The target is a UPF0033 domain-containing protein: MIEKGMKADVKLDCFGLLCPMPIVQTAKKIKEMKIGEVLEVISTDEGIREDMPAWCRQTGQEYLGLEEEGETIKVYVRKVKD

The starting antibody Fv, its residues marked HC (heavy chain) or LC (light chain) and numbered sequentially along each chain: VH: QVQLQESGPGLVKPSETLSLTCTVSGFSIDRGAWHWVRQAPGKGLEWLGVIDTQGYTFYNTPFTSRLTISVDTSKNQFSLKLSSVTAADTAVYYCARARGRALSHWGQGTLVTVSS VL: EIVLTQSPDFQSVTPKEKVTITCRASQSVRNYLHWYQQKPDQSPKLLIKHASTLESGIPSRFSGSGSGTDFTLTINSLEAEDAATYYCQQTYEFPYTFGQGTKLEIK

Predicted structure:
Amino acid sequence: MIEKGMKADVKLDCFGLLCPMPIVQTAKKIKEMKIGEVLEVISTDEGIREDMPAWCRQTGQEYLGLEEEGETIKVYVRKVKD
Amino acid sequence: QVQLQESGPGLVKPSETLSLTCTVSGFSIDRGAWHWVRQAPGKGLEWLGVIDTQGYTFYNTPFTSRLTISVDTSKNQFSLKLSSVTAADTAVYYCARARGRALSHWGQGTLVTVSS
Amino acid sequence: EIVLTQSPDFQSVTPKEKVTITCRASQSVRNYLHWYQQKPDQSPKLLIKHASTLESGIPSRFSGSGSGTDFTLTINSLEAEDAATYYCQQTYEFPYTFGQGTKLEIK
Repeated sequence: MIEKGMKADVKLDCFGLLCPMPIVQTAKKIKEMKIGEVLEVISTDEGIREDMPAWCRQTGQEYLGLEEEGETIKVYVRKVKD
Repeated sequence: QVQLQESGPGLVKPSETLSLTCTVSGFSIDRGAWHWVRQAPGKGLEWLGVIDTQGYTFYNTPFTSRLTISVDTSKNQFSLKLSSVTAADTAVYYCARARGRALSHWGQGTLVTVSS
Repeated sequence: EIVLTQSPDFQSVTPKEKVTITCRASQSVRNYLHWYQQKPDQSPKLLIKHASTLESGIPSRFSGSGSGTDFTLTINSLEAEDAATYYCQQTYEFPYTFGQGTKLEIK
């Protein structure tokens, strides 16, 4: 569970994208990041609530949690593997 | 406040391309996902496809070779082109905006008849 | 592709009665199931999103329930203006699909 207003090192805007595109873009962005960095993904697709934790389990990245505001869902992922 | 309006020819000849435009007002087109749905006379709703904020498109299986959905951000419009039409393509065509995945705003619909 | 089967296809109903319409999916769609109302010669109107969330401006006599494969739209105390065709739609996976529709008429 993450505290409201968690700071991220990198942001990815997936506003208006539909499954599976937020995950596809997360995978691409994580490759560009340094181990230990936190990615904030902004989504409007409610599927991200289940899809991001599942993707993190499959790839070994660290799921830190989410926060929601209105129609947006912000998910946080730490890069822990190359 | 968000309004969608379909426009285009009401009559299209077989084998030609059906072309429709949806004009969006009250909302920026580059901030939503935009759908086309049709309904043959006396029949149910058929989802055709969607274009998202970054231009990714997803089409219903029977239409993947014939359907193109595109956006013109300068006119705040998105469009449908359906090639090689037959009488089976006669329908009311709706444009719609999704909030999340549900179709929250619909145009009034426009009847397109395919007839020689 | 996910097939949605609605039941019944048609129902003649009396005002003030409780009406239940069902939608069965050929595989789980979790809660990515939405309900629309279409009155004659009108565009569809969103009633319920994500199985059970009432859309803003929709009367509270409408409700939705279910998850997975079995879903229900309920009209609690039917009004004459509710005569329409009702559609379920899944948005769990592409292609998105609609049920065949349920037509309600007033006796």

Every structure and binding effect described here is predicted by computation, and none is measured.

Is the HC D30→S/G32→A/R99→Q plus LC F94→Y variant predicted to bind better than the starting design? No, it is predicted worse, so the start remains the baseline. LC F94 rests against target L18, whereas the more polar tyrosine only grazes L18 and C19. That weakened hydrophobic contact is a plausible cause, since the HC swaps change little at the interface.

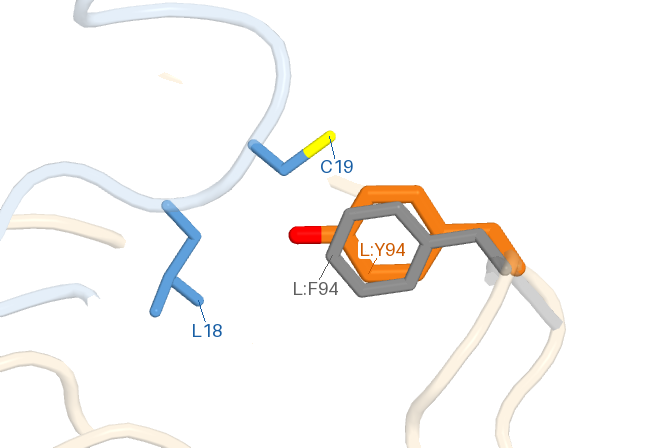
LC F94→Y beside target L18 and C19, with the old side chain gray, the new one orange and target residues blue. Each close-up shows one of several predicted models, with close polar atoms joined by dashes; the discussion ignores those that don't recur across predictions.

True or false: HC R31→K/V50→Y plus LC R30→M/F94→L would boost affinity. False; predicted affinity falls sharply. In the baseline, HC R31 lies against target F15, HC V50 and LC F94 meet L18, and LC R30 forms a salt bridge with E50. Methionine cannot supply that charge, but the variant has no reliable modelled placement, so the cause stays open.

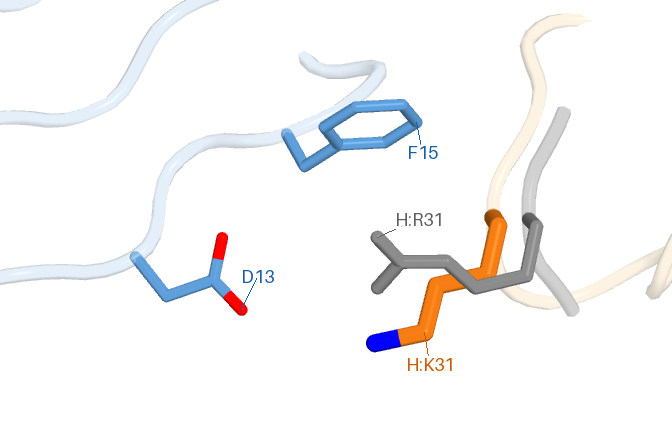
HC R31→K near target D13 and F15.

Does HC F58→W/R99→Q plus LC Y32→F give better affinity than the baseline has? Yes, predicted affinity improves, and this becomes the baseline. The larger ring of HC W58 keeps target M21 and also reaches L18, which may outweigh the hydrogen bond that LC position 32 loses to the G47 backbone. HC Q99 only brushes the target.

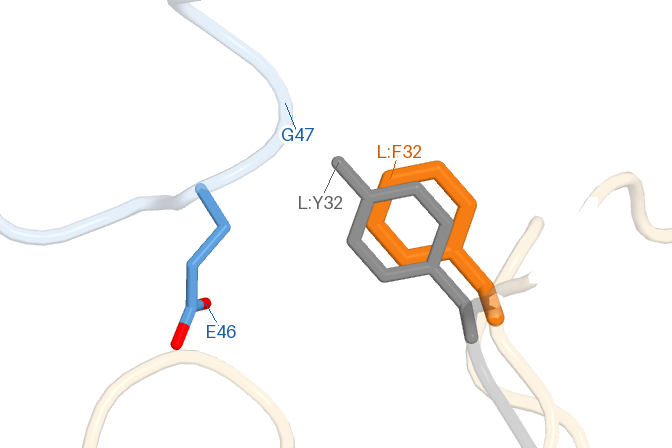
LC Y32→F beside target E46 and G47.

Is HC G32→A/Y56→N plus LC R30→K/N31→D predicted to make a better binder? Yes, and all these swaps carry forward. HC N56 still meets target M21, and LC K30 preserves the salt bridge to E50. HC A32 and LC D31 make no lasting contact. The unchanged LC H50 gains a hydrogen bond to target E46, so the benefit may be indirect.

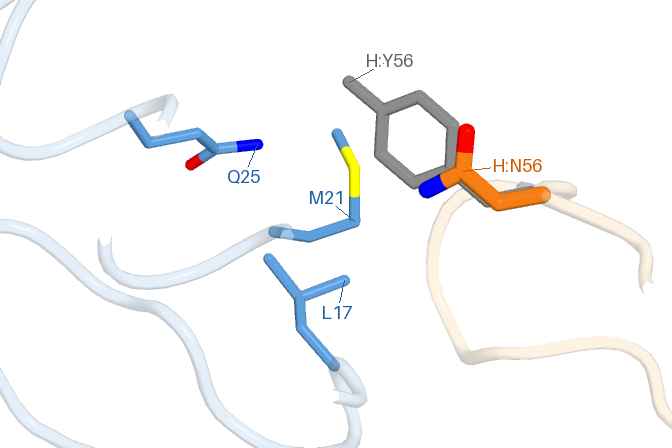
HC Y56→N with target L17, M21 and Q25.

True or false: HC W58→Y/R97→L plus LC F94→G would raise affinity. False; modelled affinity drops steeply, and the baseline stays. The variant cannot be placed with confidence. Chemically, leucine cannot replace the salt bridge from HC R97 to target E71, and glycine removes the LC ring that covers L18.

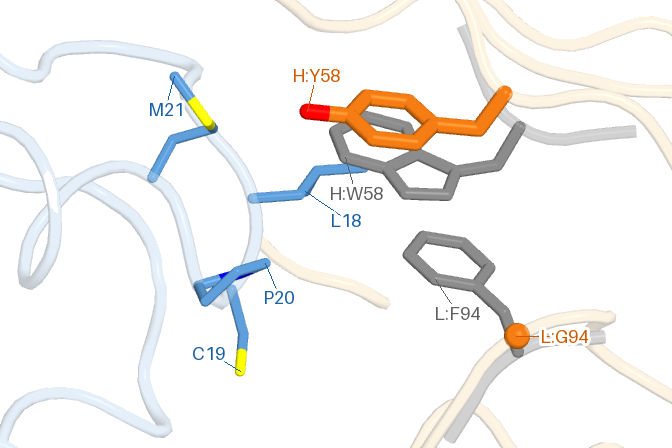
HC W58→Y and LC F94→G along target L18, C19, P20 and M21.

Does HC Q54→K/N56→Y/W58→F plus LC F32→Y improve on the baseline? No, predicted affinity is poorer. HC K54 trades a hydrogen bond with target Q25 for one with the D13 backbone, HC Y56 picks up Q25, and LC Y32 bonds to the G47 backbone. HC F58 loses target L18, however, and the new polar contacts apparently do not offset the losses.

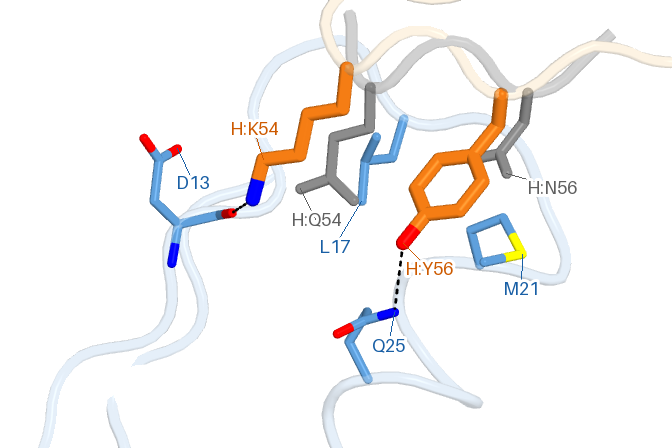
HC Q54→K/N56→Y near target D13, L17, M21 and Q25.

Is the HC A102→I plus LC F32→Y/Y92→H/F94→Y variant predicted to be the better binder? No, it is predicted comparable and is not kept. The LC tyrosines exchange packing against target E46, G47 and L18 for hydrogen bonds to the G47 and C19 backbones. HC I102 skims E46, while HC A33 and D52 gain contact with L18. Gains and losses may cancel.

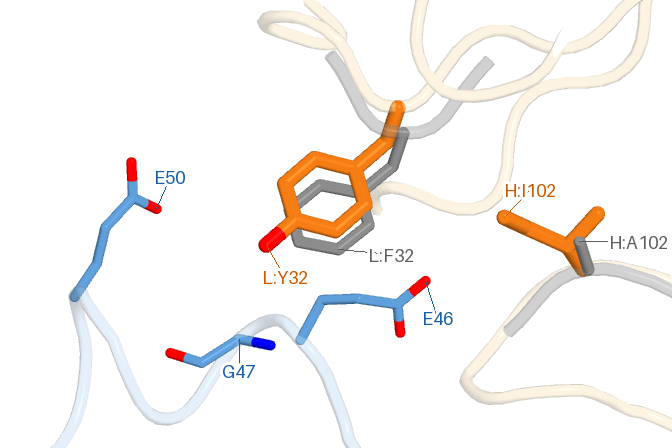
LC F32→Y and HC A102→I with target E46, G47 and E50.

True or false: HC A102→I alone would boost affinity. True, predicted affinity goes up, and the swap joins the baseline. Alanine makes no lasting contact and isoleucine only grazes target E46, but neighboring HC R101 now settles against D45 and E46. The bulkier side chain may help position CDR-H3 on this acidic patch.

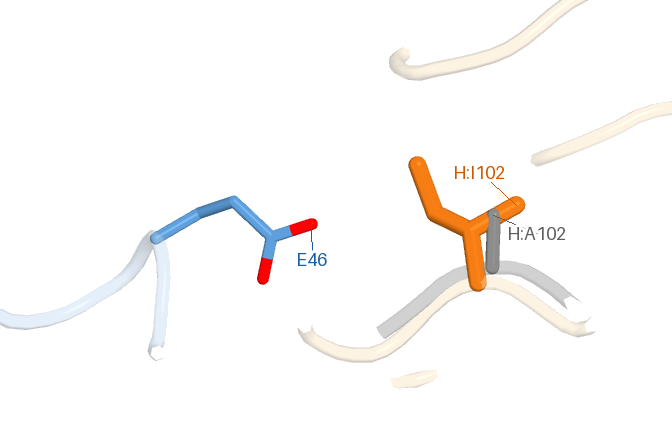
HC A102→I beside target E46.

Does HC Q54→H/W58→F/I102→A plus LC F94→Y give better affinity than the baseline has? No, computed affinity is far poorer. This step reverses the previous swap, and HC R101 loses its packing against target D45 and E46. HC H54 also drops the Q25 hydrogen bond, HC F58 shifts from M21 to P20, and LC Y94 leaves L18 for the C19 backbone. Any of these could contribute.

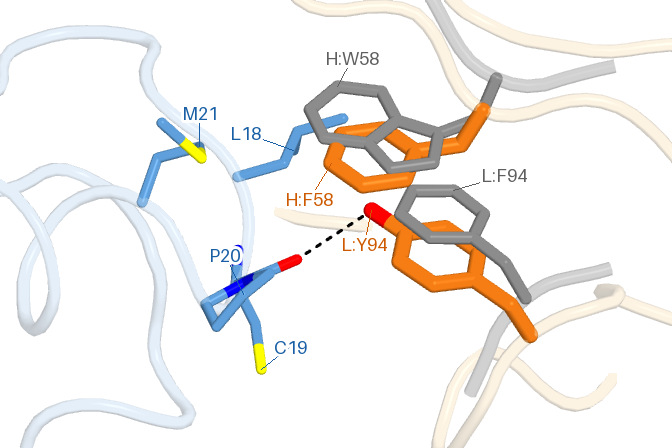
HC W58→F and LC F94→Y along target L18, C19, P20 and M21.

Is HC W58→F/Q99→V/I102→S plus LC K30→R predicted to bind better? No, it is predicted worse. LC R30 keeps the bridge to target E50 and HC V99 still meets E71, but HC F58 no longer reaches L18. In CDR-H3, HC R97 loses its salt bridge to E71 and HC R101 its packing against D45 and E46, suggesting a less well seated loop.

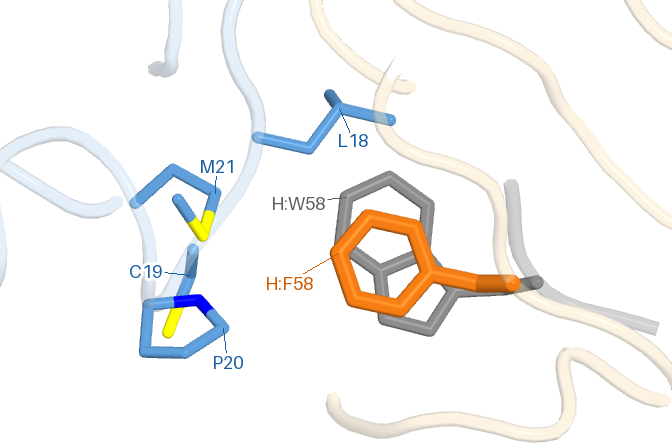
HC W58→F beside target L18, C19, P20 and M21.

True or false: HC W58→F/Q99→R/I102→S/L103→A would strengthen binding. False; predicted affinity stays about level, and the baseline holds. Again HC F58 misses target L18 and HC R101 packs less closely. This time HC R99 forms a salt bridge with E71, and that charge pairing may compensate.

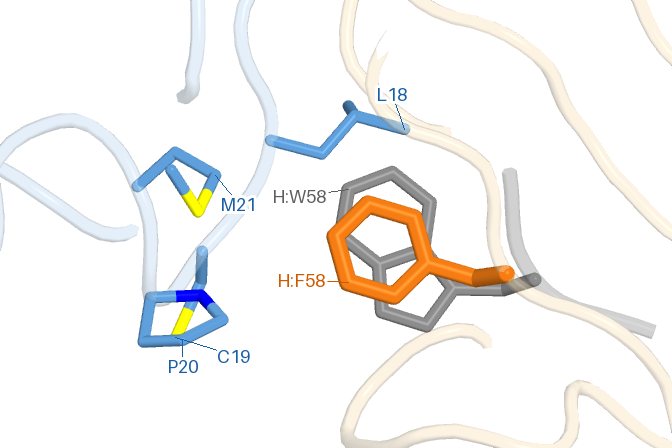
HC W58→F with the target stretch from L18 to M21.

Does HC D52→Y/W58→Y plus LC F32→Y/F94→R improve affinity? No, it is predicted to be much poorer. No dependable binding arrangement emerges, so the new contacts are unknown. Plausibly, a charged LC R94 suits the hydrophobic target L18 badly, and tyrosine crowds the spot where HC D52 meets L17.

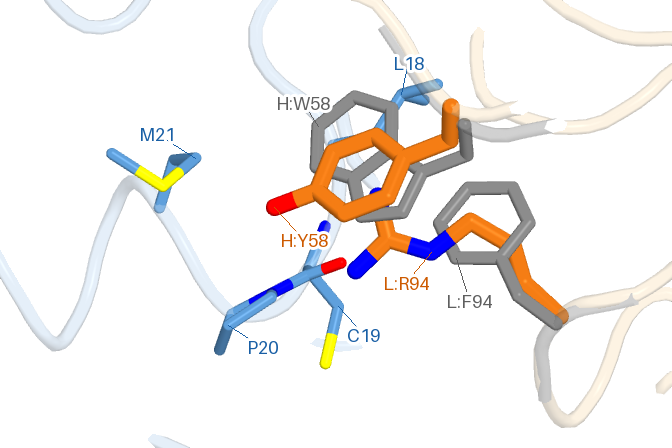
LC F94→R and HC W58→Y laid onto the baseline's pose, near target L18, C19, P20 and M21.

Is the HC I29→V/A98→S/I102→L plus LC F32→Y variant predicted to be the better binder? Yes, and it becomes the baseline. LC Y32 trades packing for a hydrogen bond to the target G47 backbone. HC A33 now rests on L18, HC S98 brushes it, and HC L102 grazes E46 as isoleucine does. HC V29 makes no lasting contact, and no swap can be credited alone.

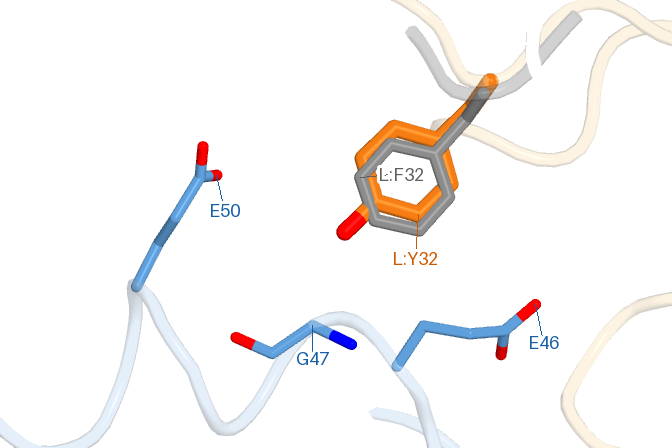
LC F32→Y beside target E46, G47 and E50.

True or false: HC N56→I/Q99→A/G100→H plus LC K30→Y would boost affinity. False; expected affinity goes down a long way. HC H100 adds hydrogen bonds to the target T44 and E71 backbones, but the HC R101 backbone loses its bond to E46, and LC Y30 gives up the E50 salt bridge. Glycine's small size may be what lets CDR-H3 sit properly.

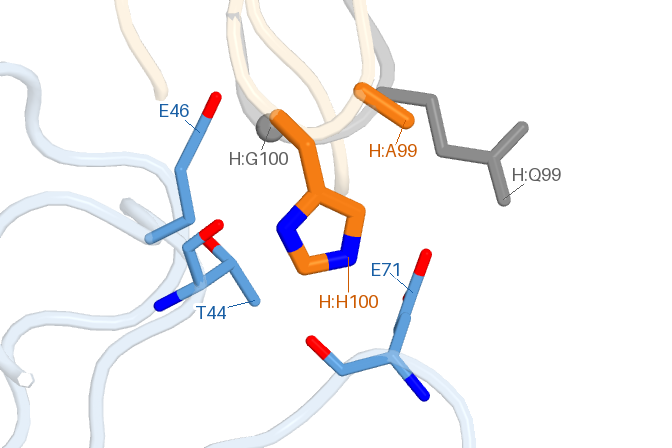
HC Q99→A/G100→H near target T44, E46 and E71.

Does LC Y32→N give better affinity than the baseline has? No, predicted affinity is poorer. Tyrosine hydrogen-bonds to the target G47 backbone, whereas asparagine holds no stable contact. Although also polar, it is probably too short to span a gap that either tyrosine or phenylalanine can cross.

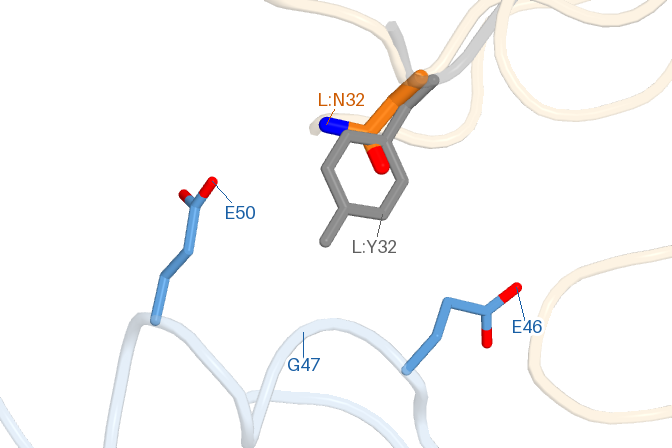
LC Y32→N with target E46, G47 and E50.

Is HC R31→V/V50→Y/G100→N predicted to make a better binder? No, it is predicted far worse. HC N100 gains hydrogen bonds to target E46, but HC V31 scarcely reaches F15. HC Y50 keeps L18, while HC N56 loses M21 and HC W58 loses both L18 and M21. Added bulk at HC 50 or 100 may push these residues away.

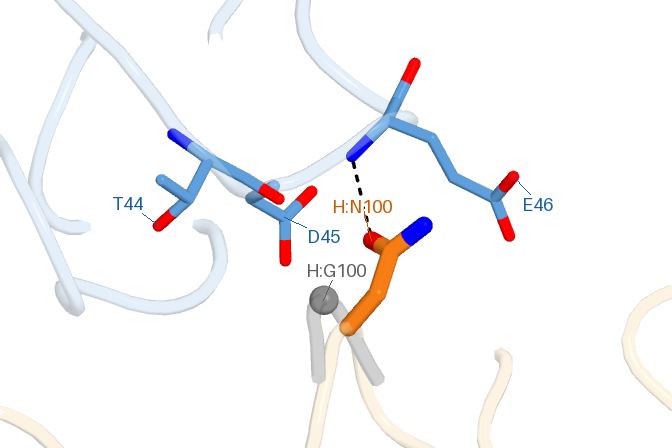
HC G100→N near target T44, D45 and E46.

True or false: HC N56→Q/R101→K plus LC Y32→F would raise affinity. False; modelled affinity goes down. HC K101 preserves arginine's contacts, including the salt bridge to target D45. The visible losses lie elsewhere: HC Q56 only skims M21, and LC F32 touches G47 without a hydroxyl to bond to it.

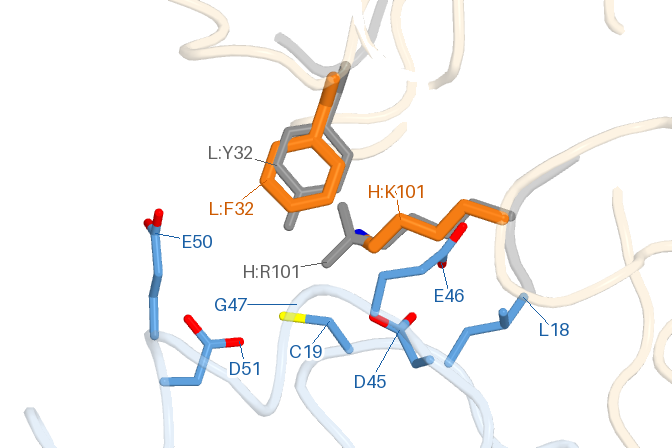
HC R101→K and LC Y32→F among target residues including D45, E46, G47 and E50.

Does HC R31→K/A33→S/Q54→D plus LC K30→R improve on the baseline? No, predicted affinity is far poorer. HC K31 hardly meets target F15, HC D54 loses the Q25 hydrogen bond, and LC R30 lies against E50 without a salt bridge. New hydrogen bonds from HC S33 to the G16 backbone and from LC Y32 to E50 seem insufficient to compensate.

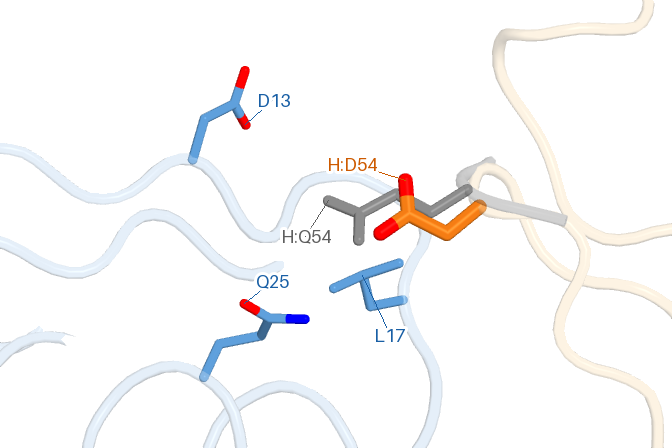
HC Q54→D near target D13, L17 and Q25.

The best design carries HC I29→V/G32→A/Y56→N/F58→W/A98→S/R99→Q/A102→L plus LC R30→K/N31→D, with LC position 32 back at tyrosine. It is predicted to bind far better than the start, and its interface is modelled with confidence.

Its sequence is: VH: QVQLQESGPGLVKPSETLSLTCTVSGFSVDRAAWHWVRQAPGKGLEWLGVIDTQGNTWYNTPFTSRLTISVDTSKNQFSLKLSSVTAADTAVYYCARSQGRLLSHWGQGTLVTVSS VL: EIVLTQSPDFQSVTPKEKVTITCRASQSVKDYLHWYQQKPDQSPKLLIKHASTLESGIPSRFSGSGSGTDFTLTINSLEAEDAATYYCQQTYEFPYTFGQGTKLEIK

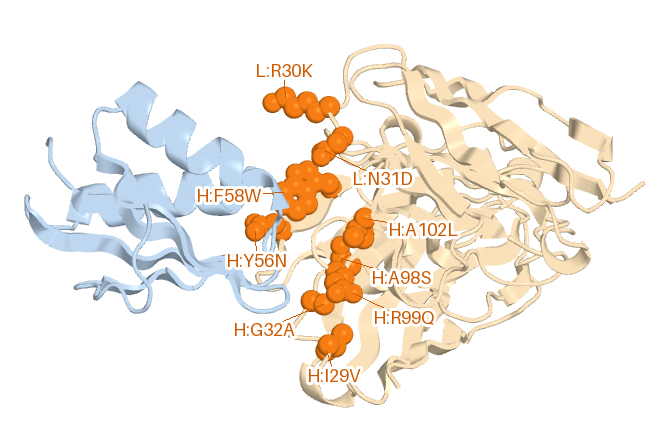
The final complex, with the target pale blue, the binder pale orange and side chains that differ from the start as orange spheres.

The predictions favor a binder that covers the target's hydrophobic stretch from F15 to M21. That means arginine at HC 31 against F15, compact HC A33 and V50 with phenylalanine at LC 94 around L18, and tryptophan at HC 58 spanning L18 and M21. Alongside, HC D52 meets L17, HC T53 bonds to the F15 backbone, and glutamine at HC 54 bonds to Q25.

On the target's acidic side, they favor positive charges and hydrogen-bond donors: HC R101 for D45, LC K30 for E50 and LC H50 for E46. They also favor an aromatic ring at LC 32 to reach G47, and isoleucine or leucine at HC 102, apparently to support CDR-H3.

The predictions argue against a short side chain at LC 32. Less certainly, because these swaps come in groups, they argue against bulk at HC 50 or 100 and against replacing HC R31, HC Q54 or LC F94. Extra hydrogen bonds seldom raise predicted affinity when they come at the cost of hydrophobic packing or a salt bridge.